The target is a DUF4625 domain-containing protein from unclassified Ignavibacteria.

Target sequence: MKKLLLLSLILMAFSGCEKKFNNPVETNMAVYQVAEVSSFHSFSHTLTDSIINPSITFTSVLDIRRVWIEILTPGDEKISPGAISLYDNGSPAAGDLVKGDNSYSALIIMKNEYVNGTYLISYFVEDKTSAVKKVASQTFLFDNGKSNIAPLILSVSAPDTIEVKEVPLAFIVSATVADSNGLKDIKEVYFTTVKPNQPSSGSRTMLYDDGNYTTNGDGTAEDGVFSRALSITPENEKGTYRFDFEAKDRGGLGSQVVRIYIVVK

Starting nanobody, numbered sequentially along the chain: QVKLQESGGGLVQPGGSLRLSCASSVPFNINTSMGWYRQAPGKQRELVAGIDGFGGTSYADSVKGRFTISRDDAKNTVFLQMNSLTTEDTAVYYCNAAIFIGSTTSDYWGQGTQVTVSS

Modelled complex:
């Protein structure tokens, strides 16, 4: 109830500035005010508990025509294709406990295939003048109830040896990655490199599963094969390079490290 | 067998421009790096410009800012735009393809085209 209520109160201050009248008595821009939004700040999916009950309470509903929400995933995708209507009708199917209490609510099924992370609920009102405002927002941390299983690097593809030429040479490195939680649970795949004359690894170099063959050397998007195009010139040190590959999921678990060597000569 | 054919050389005055082209008998792809080299009389061949299959470029210091390498893989052609030419640019210019497959690199060379910069 604490963090979301504070955020909602801040948003209420922004929504009180709307003009909607030629009537001086009605220059009170906030005929309705948000009194409260639902208090949950986290939700864990279980076999017996898969439903959230977002709600918003107003000081007055006389000028309200409709109330709805939009729910965004951590990836900024809507969980449903359209607006989700909220009701003050006393219906258990709408999750409304008391008819006519100025509280609008809905029951929303959270599915266990939804990704873990922070979800954003945005609350919207259409008033009787047909003006539409975003009047509040609420975030919650969703746990889909699945055991988080670390990603696994199944294979790495790279040249064993590169003979340097005066022209720049390009080559592709790839990692095939699996995750029992689904490919969308893979947050990043990268390698670090130890150069022949350096005592420690460099910074992370990202691989991509974006299907951009001409930029990243990746043939097919979202197939679990992450690729990176690399270049080598005479300015690169000759010798044995160590490449350490790792994948991380969105829950923070890392794969095993897969180490390979590329001889530059 | 890969065959490379240069064109666009010739005589030009100082300050002038030329565009060299090199057509390949086989398709260019991501594994194909292309280069322009030059050899002036009595001098060793030197790299002028190179381009890899992802568009990464390299230039000799003497030509940076004046020359631009580009490739058109749909036409199997690499280009060298040469601007602000000086007499020091007089040489035979050679096209090179370096094809990297697996761990093997194969080099192919054109016959060369003469570029002469003189008053």
């Amino acid at each position: 109830m604490k963090k979301l209520l504070l955020l909602s109160l801040i948003l209420m201050a922004f929504s009180g500035c709307e003009k909607k009248f030629n009537n001086p008595v009605e220059t009170n821009m906030a005929v309705y005010q948000v009194a409260e939004v639902s208090s949950f700040h986290s939700f864990s999916h279980t076999l017996t508990d898969s439903i959230i009950n977002p709600s918003i309470t107003f000081t007055s509903v006389l000028d309200i025509r409709r109330v709805w929400i939009e729910i965004l995933t951590p990836g900024d995708e809507k969980i449903s294709p359209g607006a989700i209507s909220l009701y003050d009708n006393g219906s258990p199917a709408a999750g409304d406990l008391v008819k006519g209490d100025n509280s609008y609510s809905a029951l929303i099924i959270m599915k266990n295939e939804y990704v873990n992370g922070t979800y954003l609920i945005s609350y919207f009102v259409e008033d009787k003048t047909s003006a539409v405002k975003k009047v509040a927002s609420q975030t919650f941390l969703f746990d889909n109830g699945k055991s988080n299983i670390a990603p696994l690097i199944l294979s790495v593809s790279a040249p064993d040896t590169i003979e340097v030429k005066e022209v720049p040479l390009a080559f592709i490195v790839s990692a095939t990655v699996a995750d029992s939680n689904g490919l969308k649970d893979i947050k990043e795949v990268y390698f670090t490199t130890v150069k022949p004359n350096q005592p420690s690894s460099g910074s992370r170099t990202m691989l991509y599963d974006d299907g951009n063959y001409t930029t990243n050397g990746d043939g097919t998007a979202e197939d679990g094969v992450f690729s990176r195009a690399l270049s080598i010139t005479p300015e690169n040190e000759k010798g044995t390079y160590r490449f350490d590959f790792e994948a991380k999921d969105r829950g923070g678990l890392g794969s095993q490290v897969v180490r390979i060597y590329i001889v530059v000569k | 067998q890969v065959k490379l054919q240069e064109s666009g050389g010739g005589l030009v005055q100082p300050g002038g421009s030329l565009r060299l082209s090199c057509a390949s008998s086989v398709p260019f792809n991501i594994n194909t790096s292309m280069g322009w080299y030059r050899q002036a009389p009595g001098k060793q061949r030197e790299l002028v410009a190179g381009i890899d299959g992802f568009g990464g470029t390299s230039y000799a210091d003497s030509v940076k800012g004046r020359f631009t390498i580009s490739r058109d893989d749909a036409k199997n052609t690499v280009f060298l735009q040469m601007n602000s030419l000086t007499t020091e640019d007089t040489a035979v210019y050679y096209c090179n393809a370096a094809i990297f497959i697996g761990s093997t690199t194969s080099d192919y060379w054109g016959q060369g085209t003469q570029v002469t910069v003189s008053s």

All structures and binding effects described here are computed predictions rather than measurements.

## Variant 1

Q: Binder G35 (CDR1) and I51 (CDR2) lightly touch the target's loop residues V167 and P168, respectively. What does G35T+I51V do?

A: It is predicted to be very harmful, and no reliable binding pose emerges. Threonine may crowd a space that glycine leaves open, though I51V could also be responsible.

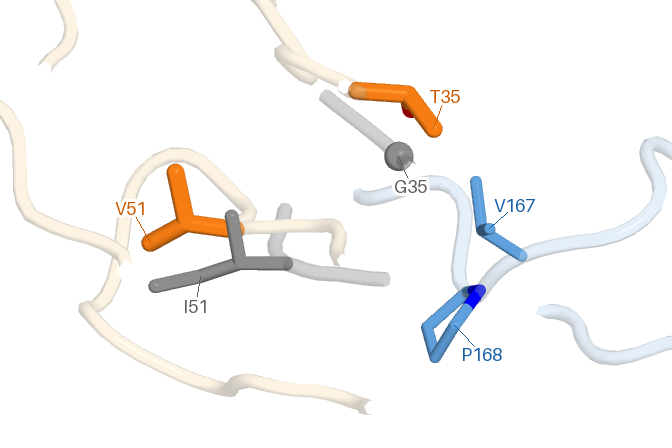
G35T+I51V near target V167 and P168, with old side chains gray, new ones orange and target residues blue. Each close-up shows one of several predicted models, with close polar atoms joined by dashes; the description keeps to bonds found in a majority of the models.

## Variant 2

Q: Binder S33 (CDR1) rests against target V167 and hydrogen-bonds to the P168 backbone, with binder G35 nearby. How does S33E+G35L fare?

A: It scores far below the starting design, and its placement is uncertain. Both mutations add bulk beside the same target loop, which may leave too little room.

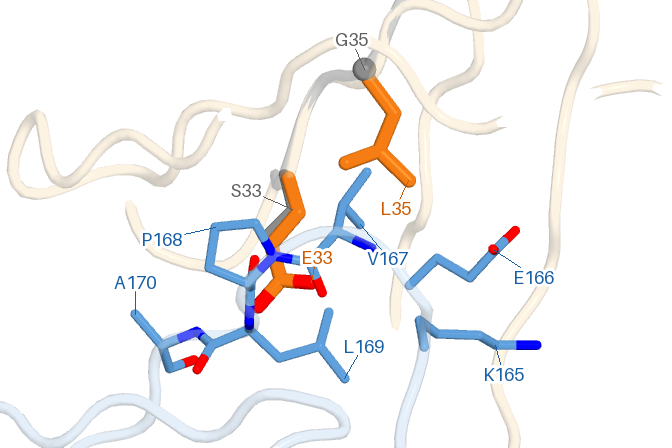
S33E+G35L laid onto the earlier pose, beside target K165 through A170.

## Variant 3

Q: S33D+T105V changes that same serine and the binder's T105 (CDR3), which lies against target K165. What follows?

A: A large predicted loss, with no dependable pose. Aspartate cannot donate a hydrogen bond as serine can, and it brings charge close to a nonpolar loop segment. Valine's share is unknown.

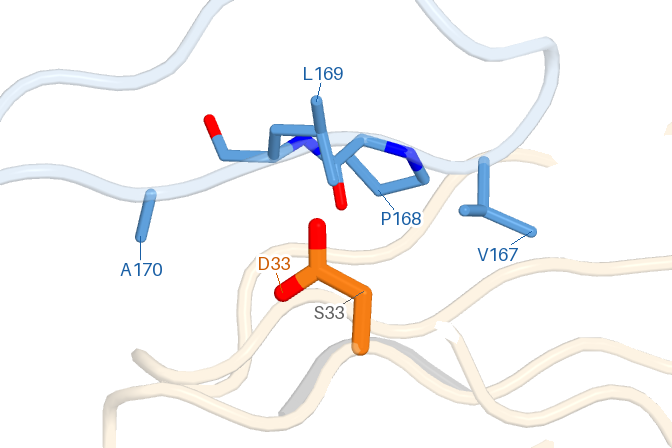
S33D laid onto the earlier pose, beside target V167 through A170.

## Variant 4

Q: Binder G56 (CDR2) grazes target P168, while F100 (CDR3) sits against target P159, I162 and F171. What is the effect of G56V+F100L?

A: The pair is expected to enhance affinity and becomes the current lead. V56 settles against target P168 and S231, whereas L100 only brushes A170 and F171. The added packing at position 56 plausibly outweighs the lost aromatic contacts, but neither mutation is tested alone.

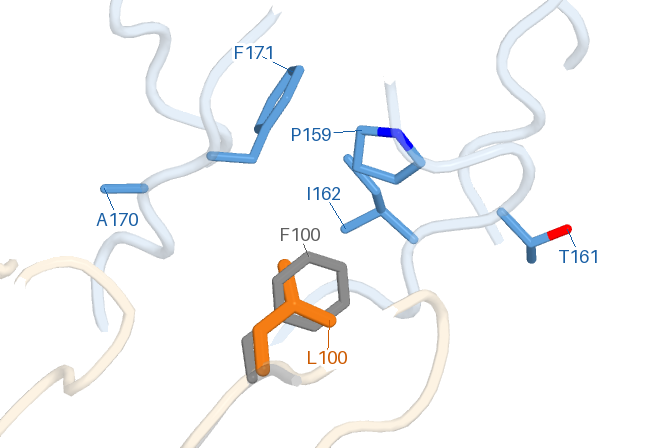
F100L near target P159, T161, I162, A170 and F171.

## Variant 5

Q: In the current lead, binder S33 still bonds to the target's P168 backbone, and G53 (CDR2) just reaches target A170. How does S33G+G53N compare?

A: It is predicted to be harmless, though no improvement, so the lead stays. G33 only skims target V167 through L169, and N53 finds no lasting partner. Binder Y37 gains a hydrogen bond to target E166, and binder D52 and L100 meet target L169, perhaps offsetting the lost serine bond.

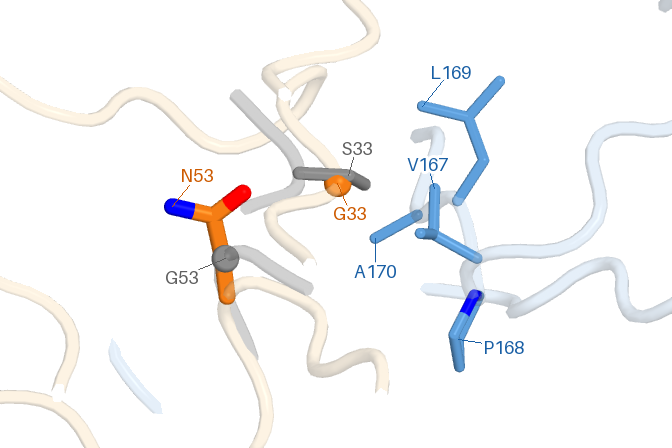
S33G+G53N near target V167 through A170.

## Variant 6

Q: Binder F54 (CDR2) spans target A170, I172, T214, T215, G217 and A229. Binder S103 (CDR3) contacts target T161 and bonds to its backbone. What does F54P+S103N bring?

A: It scores about level with the current lead and is not kept. P54 retains only A170, N103 bonds to the target's D160 backbone, and binder I30 reaches target A229. The phenyl ring thus seems dispensable here, although the contacts do not fully explain why.

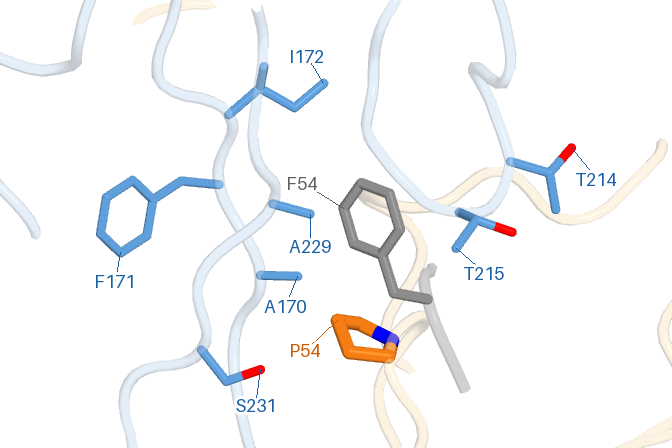
F54P near target A170, I172, T214, T215 and A229.

## Variant 7

Q: Binder G50 (CDR2) lies at the edge of target V167 and P168, and F54 covers the patch around target A170. What happens with G50M+F54W?

A: Affinity is expected to fall sharply, and the model cannot place the binder reliably. Both side chains grow, so either could obstruct the fit.

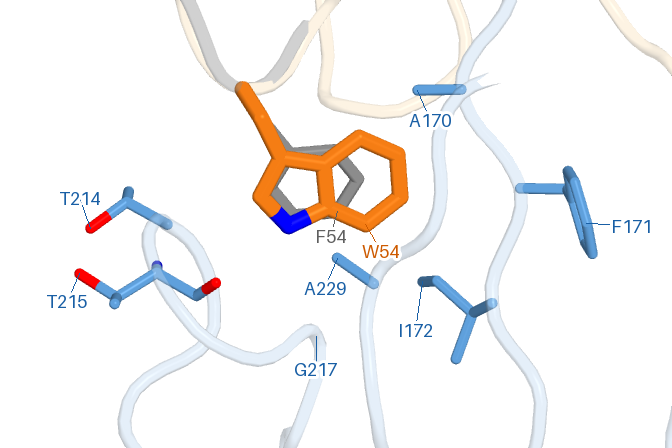
F54W laid onto the earlier pose, near target A170, I172, T214, T215 and A229.

## Variant 8

Q: In CDR1, binder N29 has no consistent target contact, and I30 leans on Y213 in a target helix. How does N29T+I30S do?

A: It outperforms the current lead in silico and replaces it. T29 also stays clear of the target, while S30 keeps the contact with Y213 and adds a hydrogen bond to it. That bond is the likeliest reason, though an indirect effect of T29 remains possible.

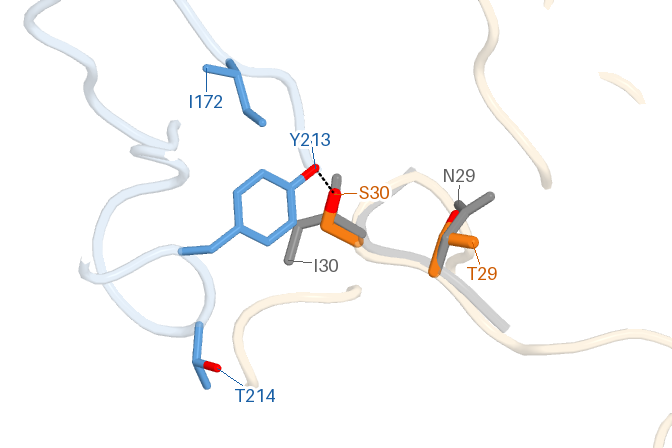
N29T+I30S near target I172, Y213 and T214.

## Variant 9

Q: Binder G50 and T57, both in CDR2, make glancing contact with target P168, and G50 also with V167. What comes of G50Y+T57V?

A: The variant scores far below the current lead and yields no trustworthy pose. Valine is close to threonine in size, so the ring replacing glycine is the more likely obstacle.

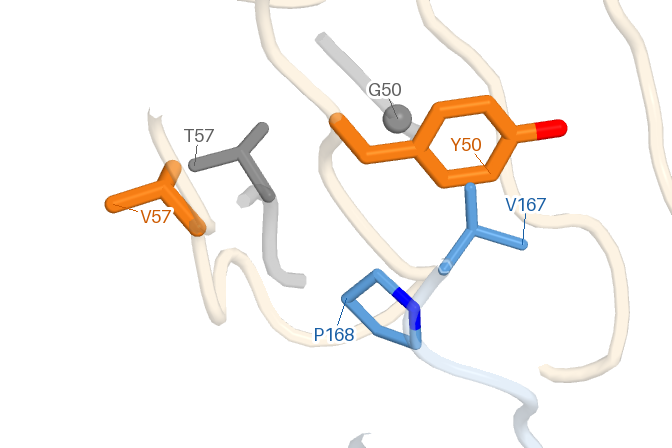
G50Y+T57V near target V167 and P168.

## Variant 10

Q: Binder D52 (CDR2) lies against target P168 and A170 and hydrogen-bonds to target S231. How does G50L+D52S, which also changes the nearby glycine, turn out?

A: It is predicted to be strongly harmful, leaving the pose unresolved. Leucine may crowd the target loop, and the shorter serine may fail to reach S231.

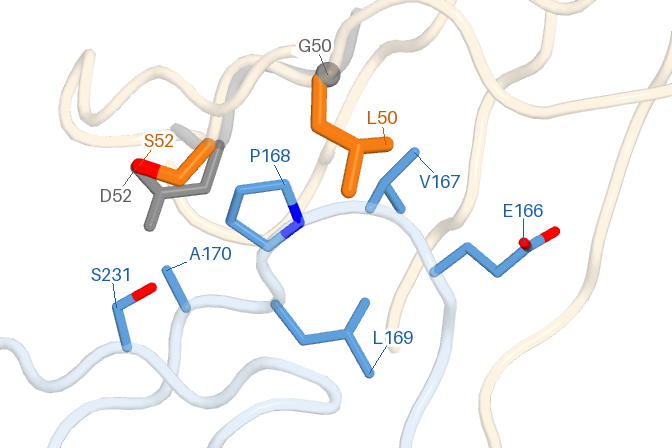
G50L+D52S laid onto the earlier pose, near target E166 through A170 and S231.

## Variant 11

Q: Binder S58 (CDR2) presses against target P168, which G50 touches only faintly. What about G50H+S58K?

A: The result is a large predicted loss, again without a credible pose. Methionine, tyrosine, leucine and histidine at position 50 all accompany such losses, suggesting a lack of space, although each comes with a second mutation.

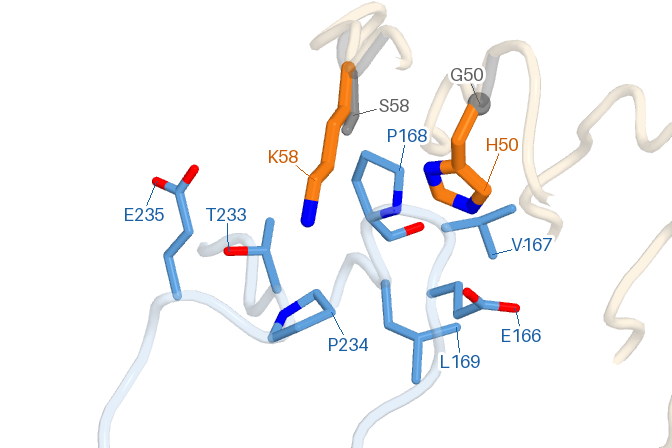
G50H+S58K laid onto the earlier pose, near target E166 through L169 and T233 through E235.

## Variant 12

Q: S33F+F54S replaces the binder serine bonded to the target's P168 backbone and the ring that covers target A170 and its surroundings. What is the result?

A: It underperforms badly in silico, with no well-defined complex. Since an earlier variant tolerates losing the F54 ring, bulk at position 33 is the stronger suspect.

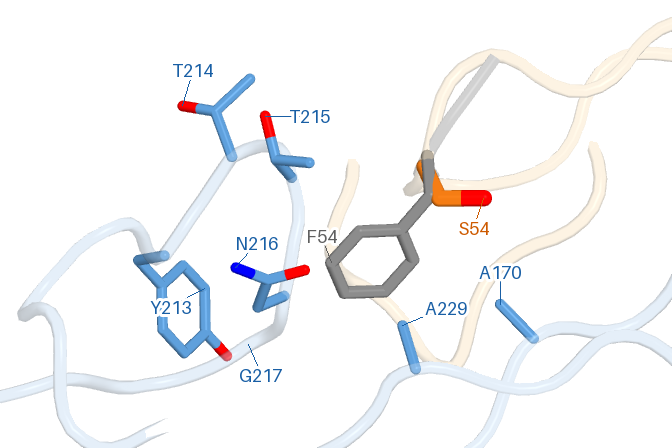
F54S laid onto the earlier pose, near target A170, Y213 through G217 and A229.

## Variant 13

Q: Binder G53 brushes target A170, and G102 (CDR3) brushes target P159. What does G53T+G102S change?

A: It is expected to reduce affinity greatly, and no convincing pose is found. Such light contacts explain little. Asparagine is tolerated at position 53 alongside S33G, so threonine's branching or lost flexibility at position 102 may matter.

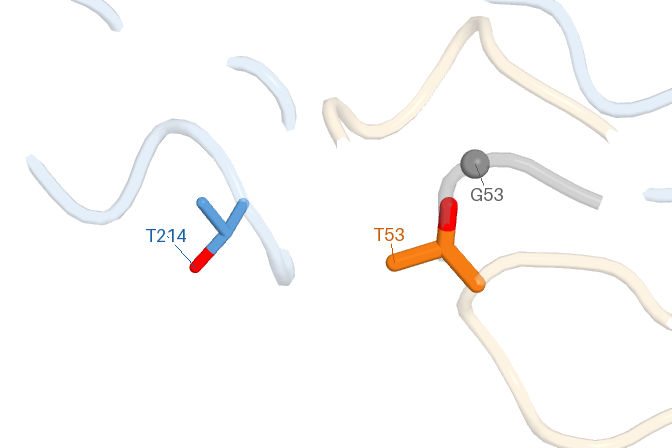
G53T near target T214.

## Variant 14

Q: Binder I51 is in slight contact with target P168, and F54 reaches from the target's strands to its T214 and T215. How does I51L+F54V perform?

A: It scores far below the current lead. L51 still grazes P168, and V54 keeps only target A229. Binder S33 gains contacts with target L169 and A170, and binder L47 with V167, but S30 loses Y213 and S103 no longer rests against T161. Given the tolerance for proline at position 54, this wider rearrangement may matter more than the missing ring.

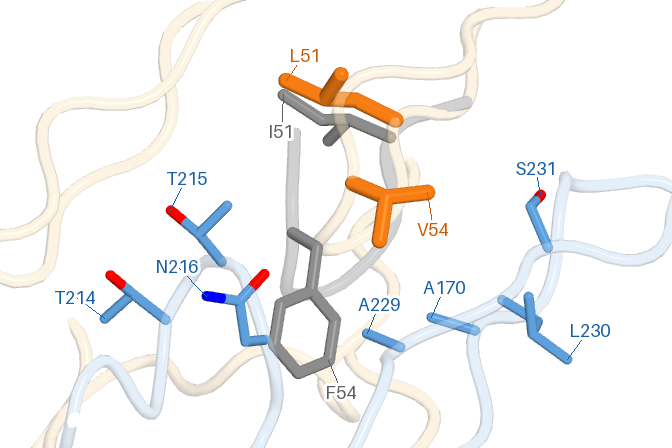
I51L+F54V with target A170, T214 through N216 and A229 through S231.

## Variant 15

Q: Binder M34 (CDR1) and A98 (CDR3) are both marginally in touch with target V167, and A98 also with L169. Where does M34L+A98I land?

A: It is predicted to be helpful and becomes the current lead. L34 remains peripheral, while I98 fits against target K165 and L169, and binder Y37 gains a hydrogen bond to target E166. Isoleucine probably fills a gap between leucine and the lysine's nonpolar stem, though M34L may contribute.

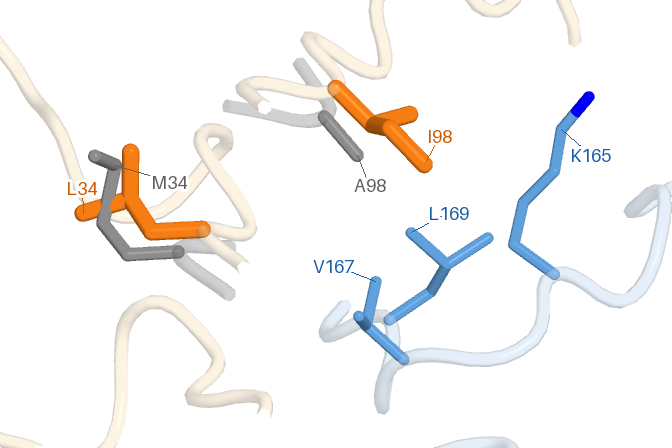
M34L+A98I near target K165, V167 and L169.

## Variant 16

Q: Binder T57 skims target P168, and T105 rests against target K165. What does T57W+T105Y do?

A: It brings a large predicted loss, and the pose shifts. Neither ring holds a target contact, binder D52 leaves target L169, and binder S103 loses its bonds to the D160 and T161 backbone. The added bulk may push the binder out of position.

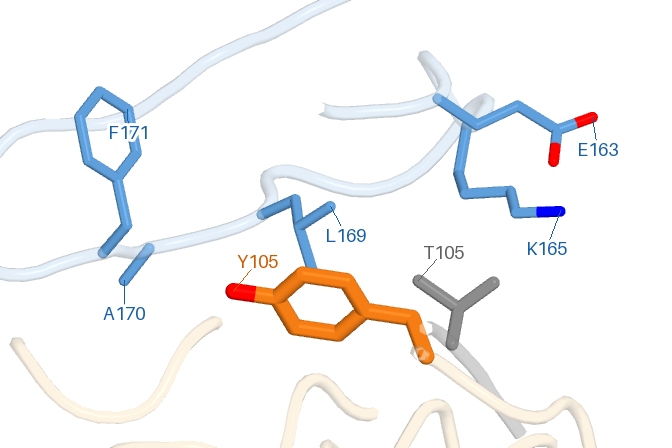
T105Y near target E163, K165 and L169 through F171.

## The final design

The best design is variant 15, carrying N29T+I30S+M34L+G56V+A98I+F100L. It scores far above the start in predicted binding, with moderate confidence in the modelled interface.

Final sequence: QVKLQESGGGLVQPGGSLRLSCASSVPFTSNTSLGWYRQAPGKQRELVAGIDGFGVTSYADSVKGRFTISRDDAKNTVFLQMNSLTTEDTAVYYCNAIILIGSTTSDYWGQGTQVTVSS

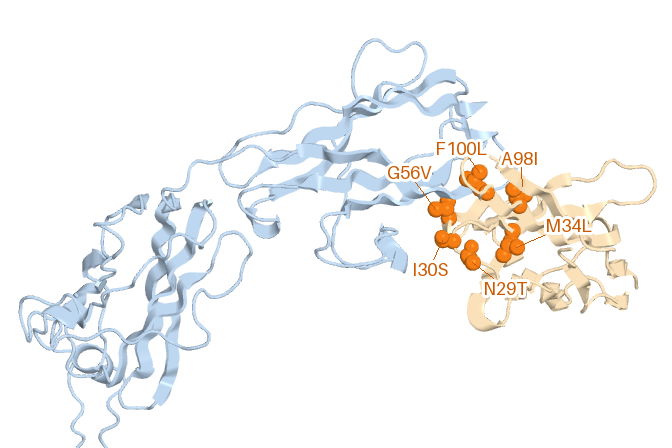
The final complex, with the target pale blue, the binder pale orange and side chains that differ from the start as orange spheres.

## What this target wants

The predictions favor a close fit around target K165 through A170. Medium, branched nonpolar side chains suit binder position 56, against target P168 and S231, and position 98, against K165 and L169. The binder's framework Y37 and L47 meet target E166, while S58 and T105 rest against P168 and K165.

Small polar binder residues supply further hydrogen bonds: S30 to target Y213, S33 to the P168 backbone, D52 to S231, and S103 to the D160 and T161 backbone. Binder F54 covers the patch around target A170 and A229, though proline is tolerated there alongside S103N.

The predictions favor keeping glycine at binder positions 35 and 50, and serine or glycine at 33. They disfavor acidic or bulky residues at 33, large rings at 57 and 105, and the variants that replace I51, D52, S58 or G102. Because every variant pairs two mutations, these preferences for individual positions remain inferences.